User: The target is a helix-turn-helix protein from Limimonas halophila. How does the starting minibinder sit on it?

Target: MTSSDKTITPGQCRAARGFLDWSRDQLAKAANVGVATIADFERGKRQPYERTLRDIRAAFEAEGIEFLQDPSPGLQISRLKIRE

Starting design: SDAIKELLKEFAIVIPILFILAEEGSILFEANLQFITRAYKKLLKLYKDGDDDDDDDDGEESFENFKNIYEFYQDFLKNNKKEVEKAKKKLKSQ

The predicted pose of the binder on its target:
Amino acid sequence: MTSSDKTITPGQCRAARGFLDWSRDQLAKAANVGVATIADFERGKRQPYERTLRDIRAAFEAEGIEFLQDPSPGLQISRLKIRE
Amino acid sequence: SDAIKELLKEFAIVIPILFILAEEGSILFEANLQFITRAYKKLLKLYKDGDDDDDDDDGEESFENFKNIYEFYQDFLKNNKKEVEKAKKKLKSQ
Repeated sequence: MTSSDKTITPGQCRAARGFLDWSRDQLAKAANVGVATIADFERGKRQPYERTLRDIRAAFEAEGIEFLQDPSPGLQISRLKIRE
Repeated sequence: SDAIKELLKEFAIVIPILFILAEEGSILFEANLQFITRAYKKLLKLYKDGDDDDDDDDGEESFENFKNIYEFYQDFLKNNKKEVEKAKKKLKSQ
């Protein structure tokens, strides 16, 4: 198991959620994660487990948002990849 | 309304800079141009209509969402300072 994969950051999570106009409840439902976990993550209070971050990322990817990590964290809209 | 107007001004200043950077073929700048342009259109709609698209909330959560996008974007610009200065130079020489 390598740790070289980048996980999303609190900033990316807040920005992606904001782009979708999602509440924390809506993200929690989409990712099957507790809303308090998302709130703590976004506020920098607690680092979720890797599995939880993967589920959050997958929820955003299902909506057509992709996360860039190199050379710096970024956000992408994958229009051709989504249900358009 | 005053805070939203300030955000609109910030987006409007930066978008042409990202457009120039994206023309040079960088996937990173192109992706972020698309992201901020879509965010700008949503914020402009909020400012002009006063309508909040969230049925459960007033405009306060929507403004916070755009503030989060702005803060992410400011950090992004800091991380790409040299490229930004190059784009500003090109923009002036049009």

Model: It rests on its second and third helices. From helix 2, L28, A31, F35 and R38 lie against target L68, P71, L75 to I77 and F19, while K42 hydrogen-bonds to the F19 backbone. From helix 3, N65, N68, I69 and F72 cover the target helix spanning G11 to F19, with N65 also hydrogen-bonding to D21 and F72 reaching P73 to L75. Every structure and outcome here is computed, not measured.

User: What happens with E to Q at position 30 and S to K at position 62?

Model: Binder E30 has no stable contact with the target, and S62 only grazes target D21. The mutant scores above the starting design and becomes the parent, the design that further edits build on. Q30 still makes no lasting contact, but K62 forms a salt bridge with D21. That charge pair is a plausible cause, though the edits are not tested separately.

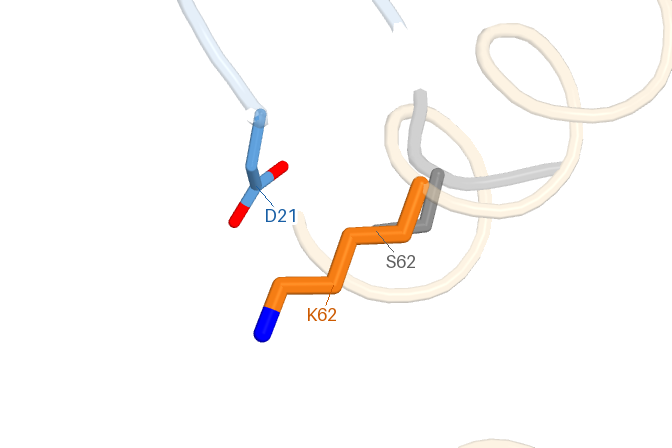
S to K at position 62 beside target D21, with the old side chain gray, the new one orange and target residues blue. Dashes in these pictures mark polar contacts in a single prediction; the text goes by what most predictions agree on, which may be fewer bonds.

User: And K to A at position 42 with F to G at position 76?

Model: Binder K42 lies against target F19, and F76 just brushes target S72 and P73. Predicted binding is sharply reduced, so the parent stays. No reliable bound arrangement emerges. Alanine may uncover F19 and glycine may loosen helix 3, but either edit could be responsible.

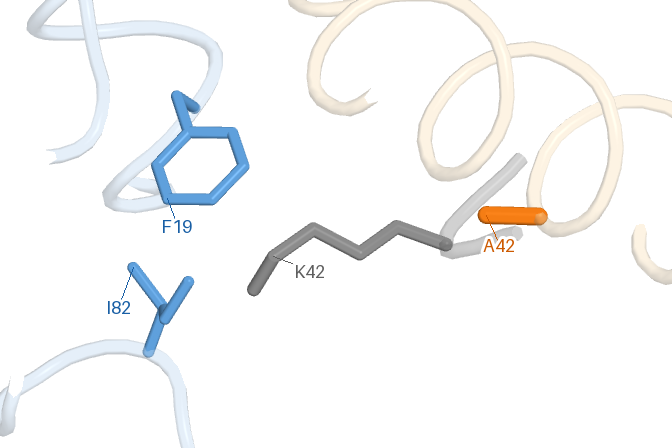
K to A at position 42, with target F19 and I82.

User: What about F to K at position 76 alone?

Model: This replaces only the ring at the edge of target S72 and P73. The mutant scores far below the parent, with no dependable placement on the target. Such light contacts do not explain the drop; F76 may instead support the binder's own fold.

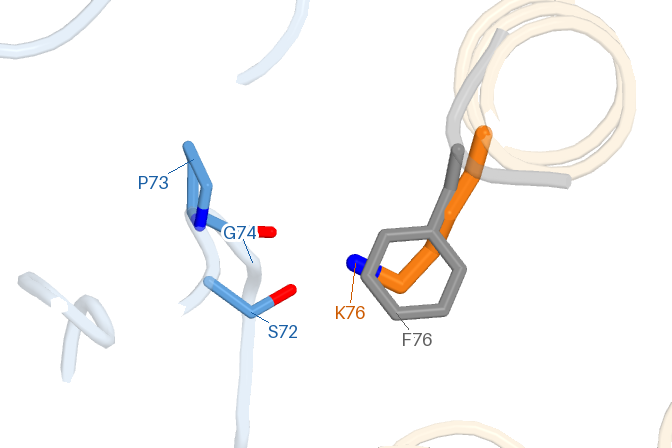
F to K at position 76, with target S72, P73 and G74.

User: And F to R at position 76?

Model: The same ring, skimming target S72 and P73, is exchanged. Again predicted binding is greatly reduced, and the complex is uncertain. Glycine, lysine and arginine all lack a large hydrophobic ring, which suggests that this position needs one.

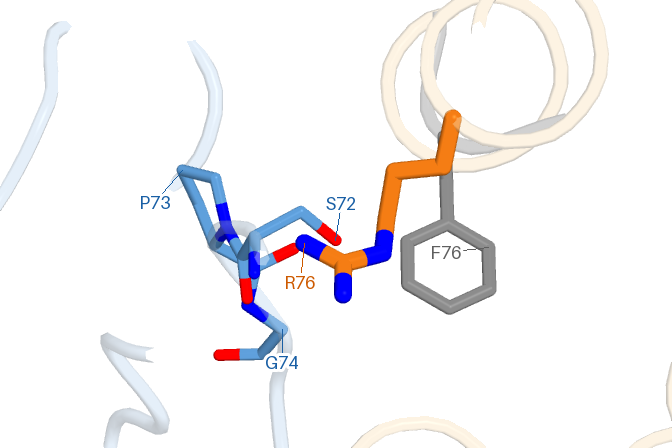
F to R at position 76, overlaid on the parent's pose, with target S72, P73 and G74.

User: What does A to G at position 31 do?

Model: The methyl group of binder A31 rests on target Q76. Removing it greatly improves predicted binding, and this mutant becomes the parent. G31 only lightly touches target L68, L75 and Q76, but binder N32 gains a backbone-to-backbone hydrogen bond with target L75, and F35 now contacts Q76. Glycine usually costs helix stability, yet here it probably lets the two backbones approach closely enough to bond.

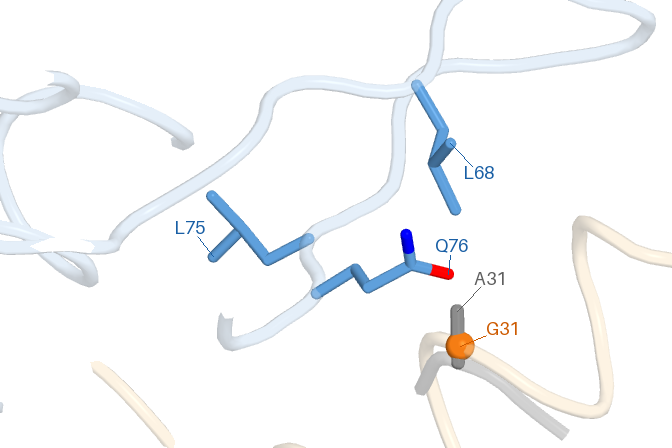
A to G at position 31, with target L68, L75 and Q76.

User: How about K to F at position 42 with I to Y at position 69?

Model: Both binder residues touch target F19, and I69 also touches A15. This pair scores far below the parent, and no trustworthy pose is found. Two aromatic rings may overcrowd the space around F19, although their effects cannot be separated.

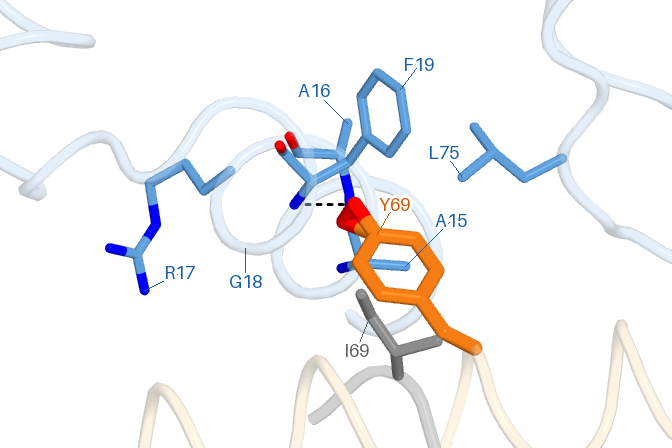
I to Y at position 69, with target A15, G18, F19 and L75.

User: What comes of F to Y at position 35 with A to S at position 39?

Model: Binder F35 nestles among target F19, L75, Q76 and I77, while A39 meets F19. Predicted binding is heavily reduced, leaving no convincing complex. Each edit brings a hydroxyl to a largely hydrophobic patch, where it might lose water without finding a partner.

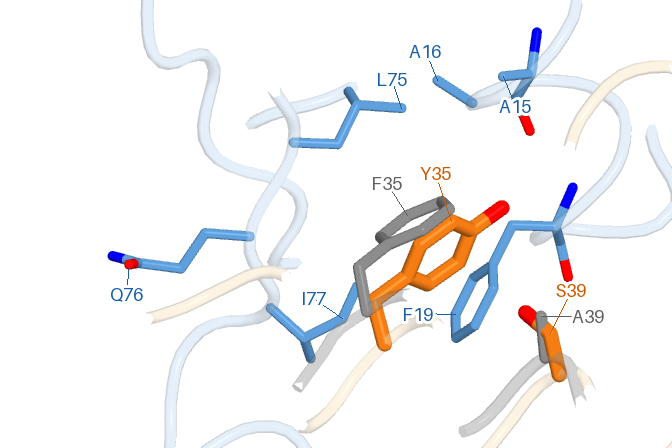
F to Y at position 35 and A to S at position 39, overlaid on the parent's pose, with target F19, L75, Q76 and I77.

User: And N to Y at position 65?

Model: Binder N65 sits against target G18 and hydrogen-bonds to D21. The mutant falls far below the parent in score and cannot be placed reliably. A small amide suits the close approach that G18 allows; tyrosine is probably too bulky and unlikely to keep the same bond.

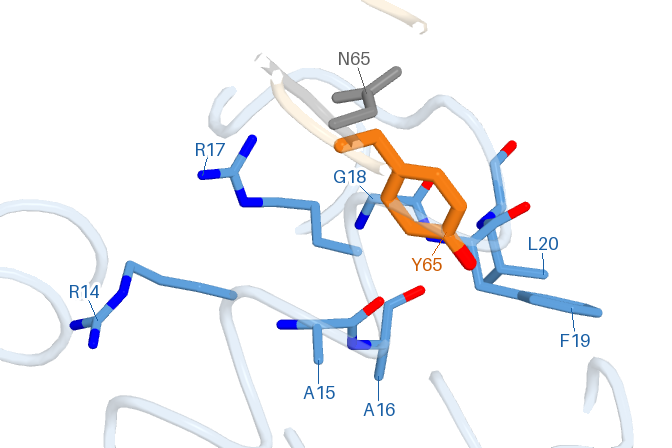
N to Y at position 65, overlaid on the parent's pose, with target R14, R17, G18 and F19.

User: What about G to S at position 31?

Model: Binder G31 is in faint contact with target L68, L75 and Q76. With serine, predicted binding is much reduced, and the docking is uncertain. As alanine also scores below glycine, there seems to be little room for any side chain, and a hydroxyl may add the cost of burying a polar group.

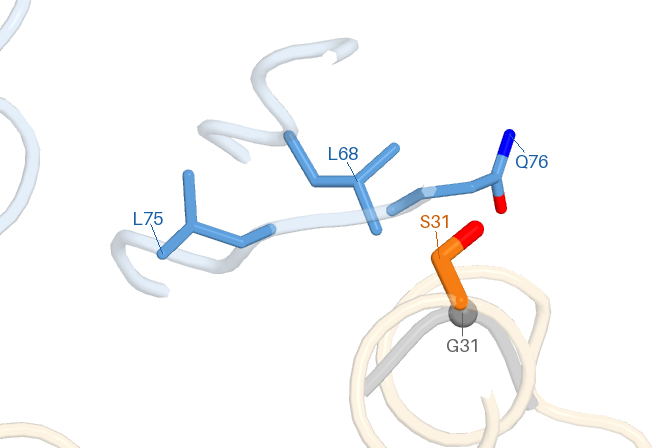
G to S at position 31, overlaid on the parent's pose, with target L68, L75 and Q76.

User: What does F to Y at position 35 do by itself?

Model: The original ring contacts target F19 and L75 through I77. Tyrosine scores far below it, with no credible bound structure. The added hydroxyl is therefore enough for the drop without S39, presumably because the pocket offers it neither space nor a partner.

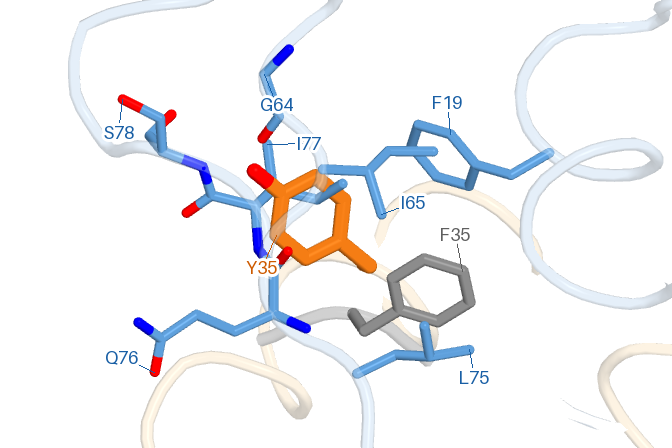
F to Y at position 35, overlaid on the parent's pose, with target F19, I65, L75 and I77.

User: And F to Y at position 35 together with K to I at position 42?

Model: Binder F35 occupies that same pocket, and K42 flanks target F19. Here too predicted binding is steeply reduced and the pose unresolved. Y35 alone could account for this, so it reveals little about isoleucine at 42.

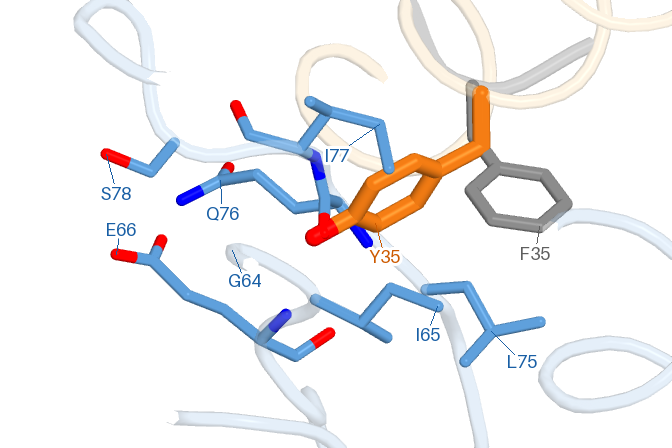
F to Y at position 35, overlaid on the parent's pose, with target I65, L75, Q76 and I77.

User: What happens with R to H at position 38?

Model: Binder R38 leans on target F19. Predicted binding is essentially unchanged, and the parent keeps its arginine. H38 touches both F19 and I82 of the target, suggesting that covering this surface matters more than a fixed positive charge.

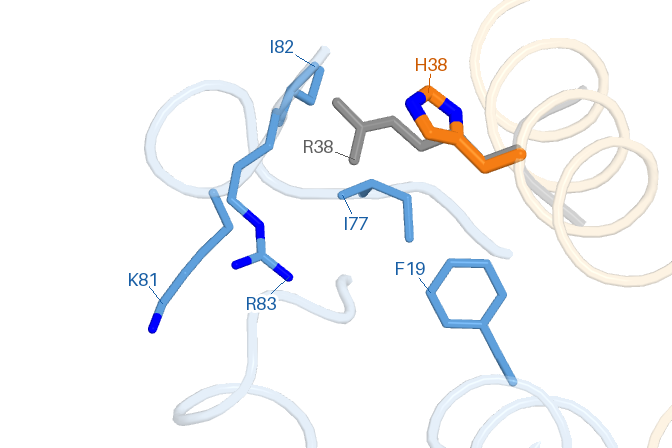
R to H at position 38, with target F19, I77 and I82.

User: And L to F at position 28?

Model: Binder L28 contacts target L68 and P71. The mutant scores above the parent and takes its place. F28 keeps both contacts and adds target D70 and S72. Elsewhere, binder R38 gains a hydrogen bond to the target I82 backbone, and binder N79 meets target S72. The broad ring likely covers this loop more fully, and aromatic faces pair well with proline.

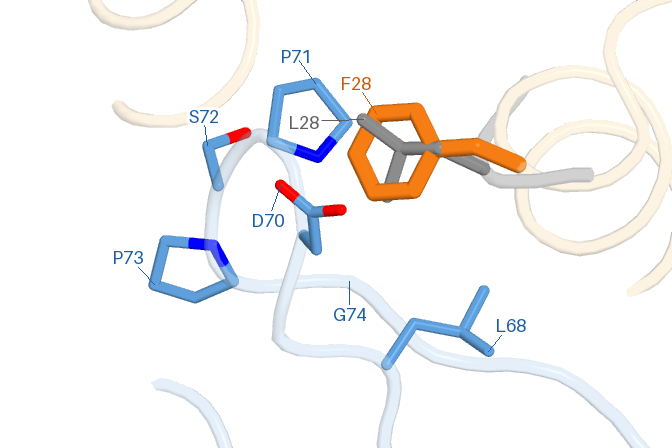
L to F at position 28, with target L68, D70, P71 and S72.

User: What about F to V at position 35?

Model: Binder F35 still sits among target F19, L75, Q76 and I77. Predicted binding is reduced, so phenylalanine stays. V35 reaches the same residues, but the contacts around it shift. Binder K42 gains a hydrogen bond to the target F19 backbone and I69 meets target G18, while R38 loses its bond to target I82 and A39 leaves F19. Valine probably underfills the pocket.

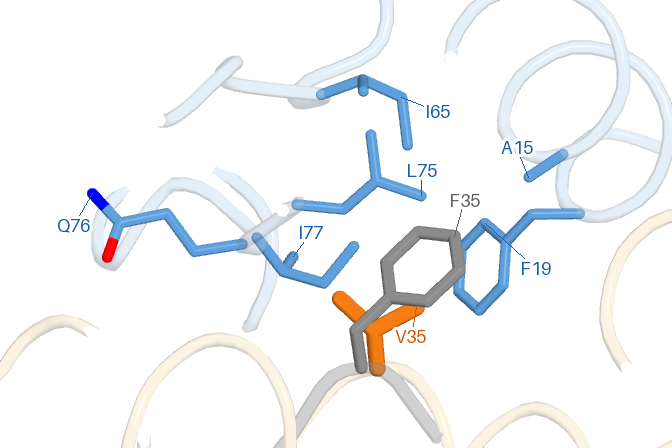
F to V at position 35, with target F19, L75, Q76 and I77.

User: And F to L at position 35?

Model: This also replaces the ring between target F19 and the L75 to I77 strand. It scores far below the parent, and no reliable complex is predicted. Size alone cannot explain why leucine fares worse than valine. Taken with tyrosine, the results suggest a pocket matched to a flat, nonpolar ring.

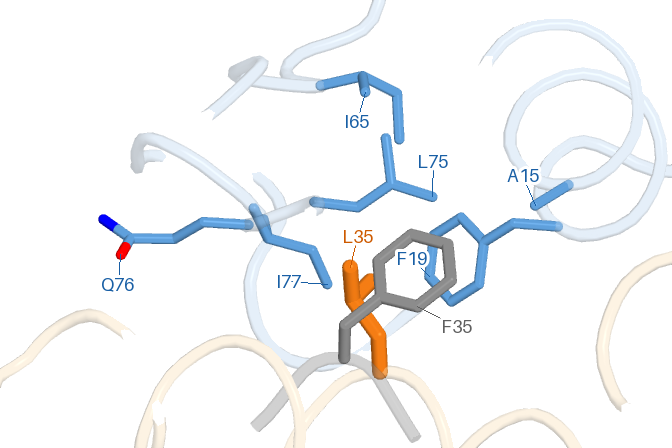
F to L at position 35, with target F19, L75, Q76 and I77.

User: What does Q to R at position 34 do?

Model: Binder Q34 lies against target I77 and hydrogen-bonds to its backbone. The edit leaves predicted binding about the same, and it is not kept. R34 merely brushes target Q76 and I77, and binder R38 loses its bond to target I82. Neither hydrogen bond appears essential, though the contacts do not show what compensates.

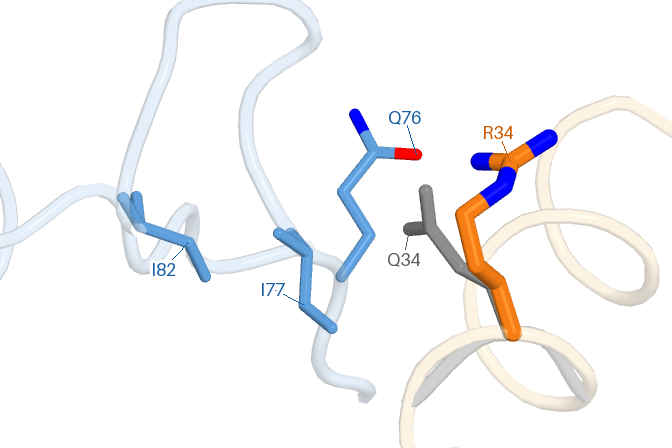
Q to R at position 34, with target Q76, I77 and I82.

User: Which design is best overall?

Model: The one carrying Q30, K62, G31 and F28, which scores far above the starting design and has a confidently predicted interface.

Final design: SDAIKELLKEFAIVIPILFILAEEGSIFFQGNLQFITRAYKKLLKLYKDGDDDDDDDDGEEKFENFKNIYEFYQDFLKNNKKEVEKAKKKLKSQ

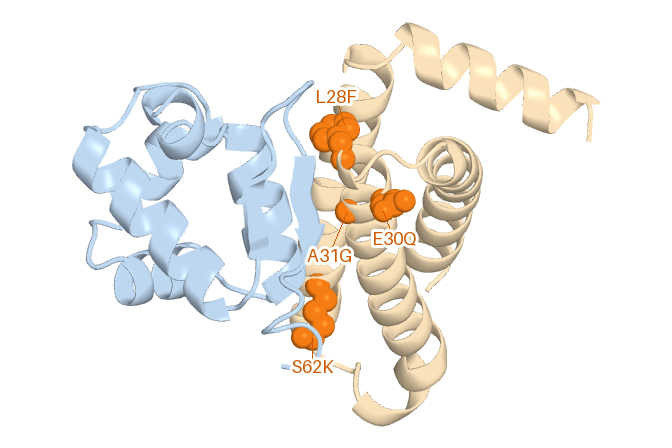
The whole final complex, with the target pale blue, the binder pale orange and side chains that differ from the start as orange spheres.

User: What does this target want from a binder?

Model: The predictions favor close hydrophobic packing around target F19 and the L75 to I77 strand. On helix 2, that means phenylalanine at 35, phenylalanine at 28 over the target's P71 loop, and glycine at 31, which appears to let N32 bond to the target backbone. On helix 3, they favor a compact N65 beside target G18 and D21, and probably K62 to pair with D21. Binder I69 and F72 cover the target helix, though neither is tested alone. F76 is best kept, perhaps for the fold.

Positions 34 and 38 tolerate the replacements tried. The predictions disfavor alanine or serine at 31, tyrosine, leucine or valine at 35, tyrosine at 65, and lysine or arginine at 76.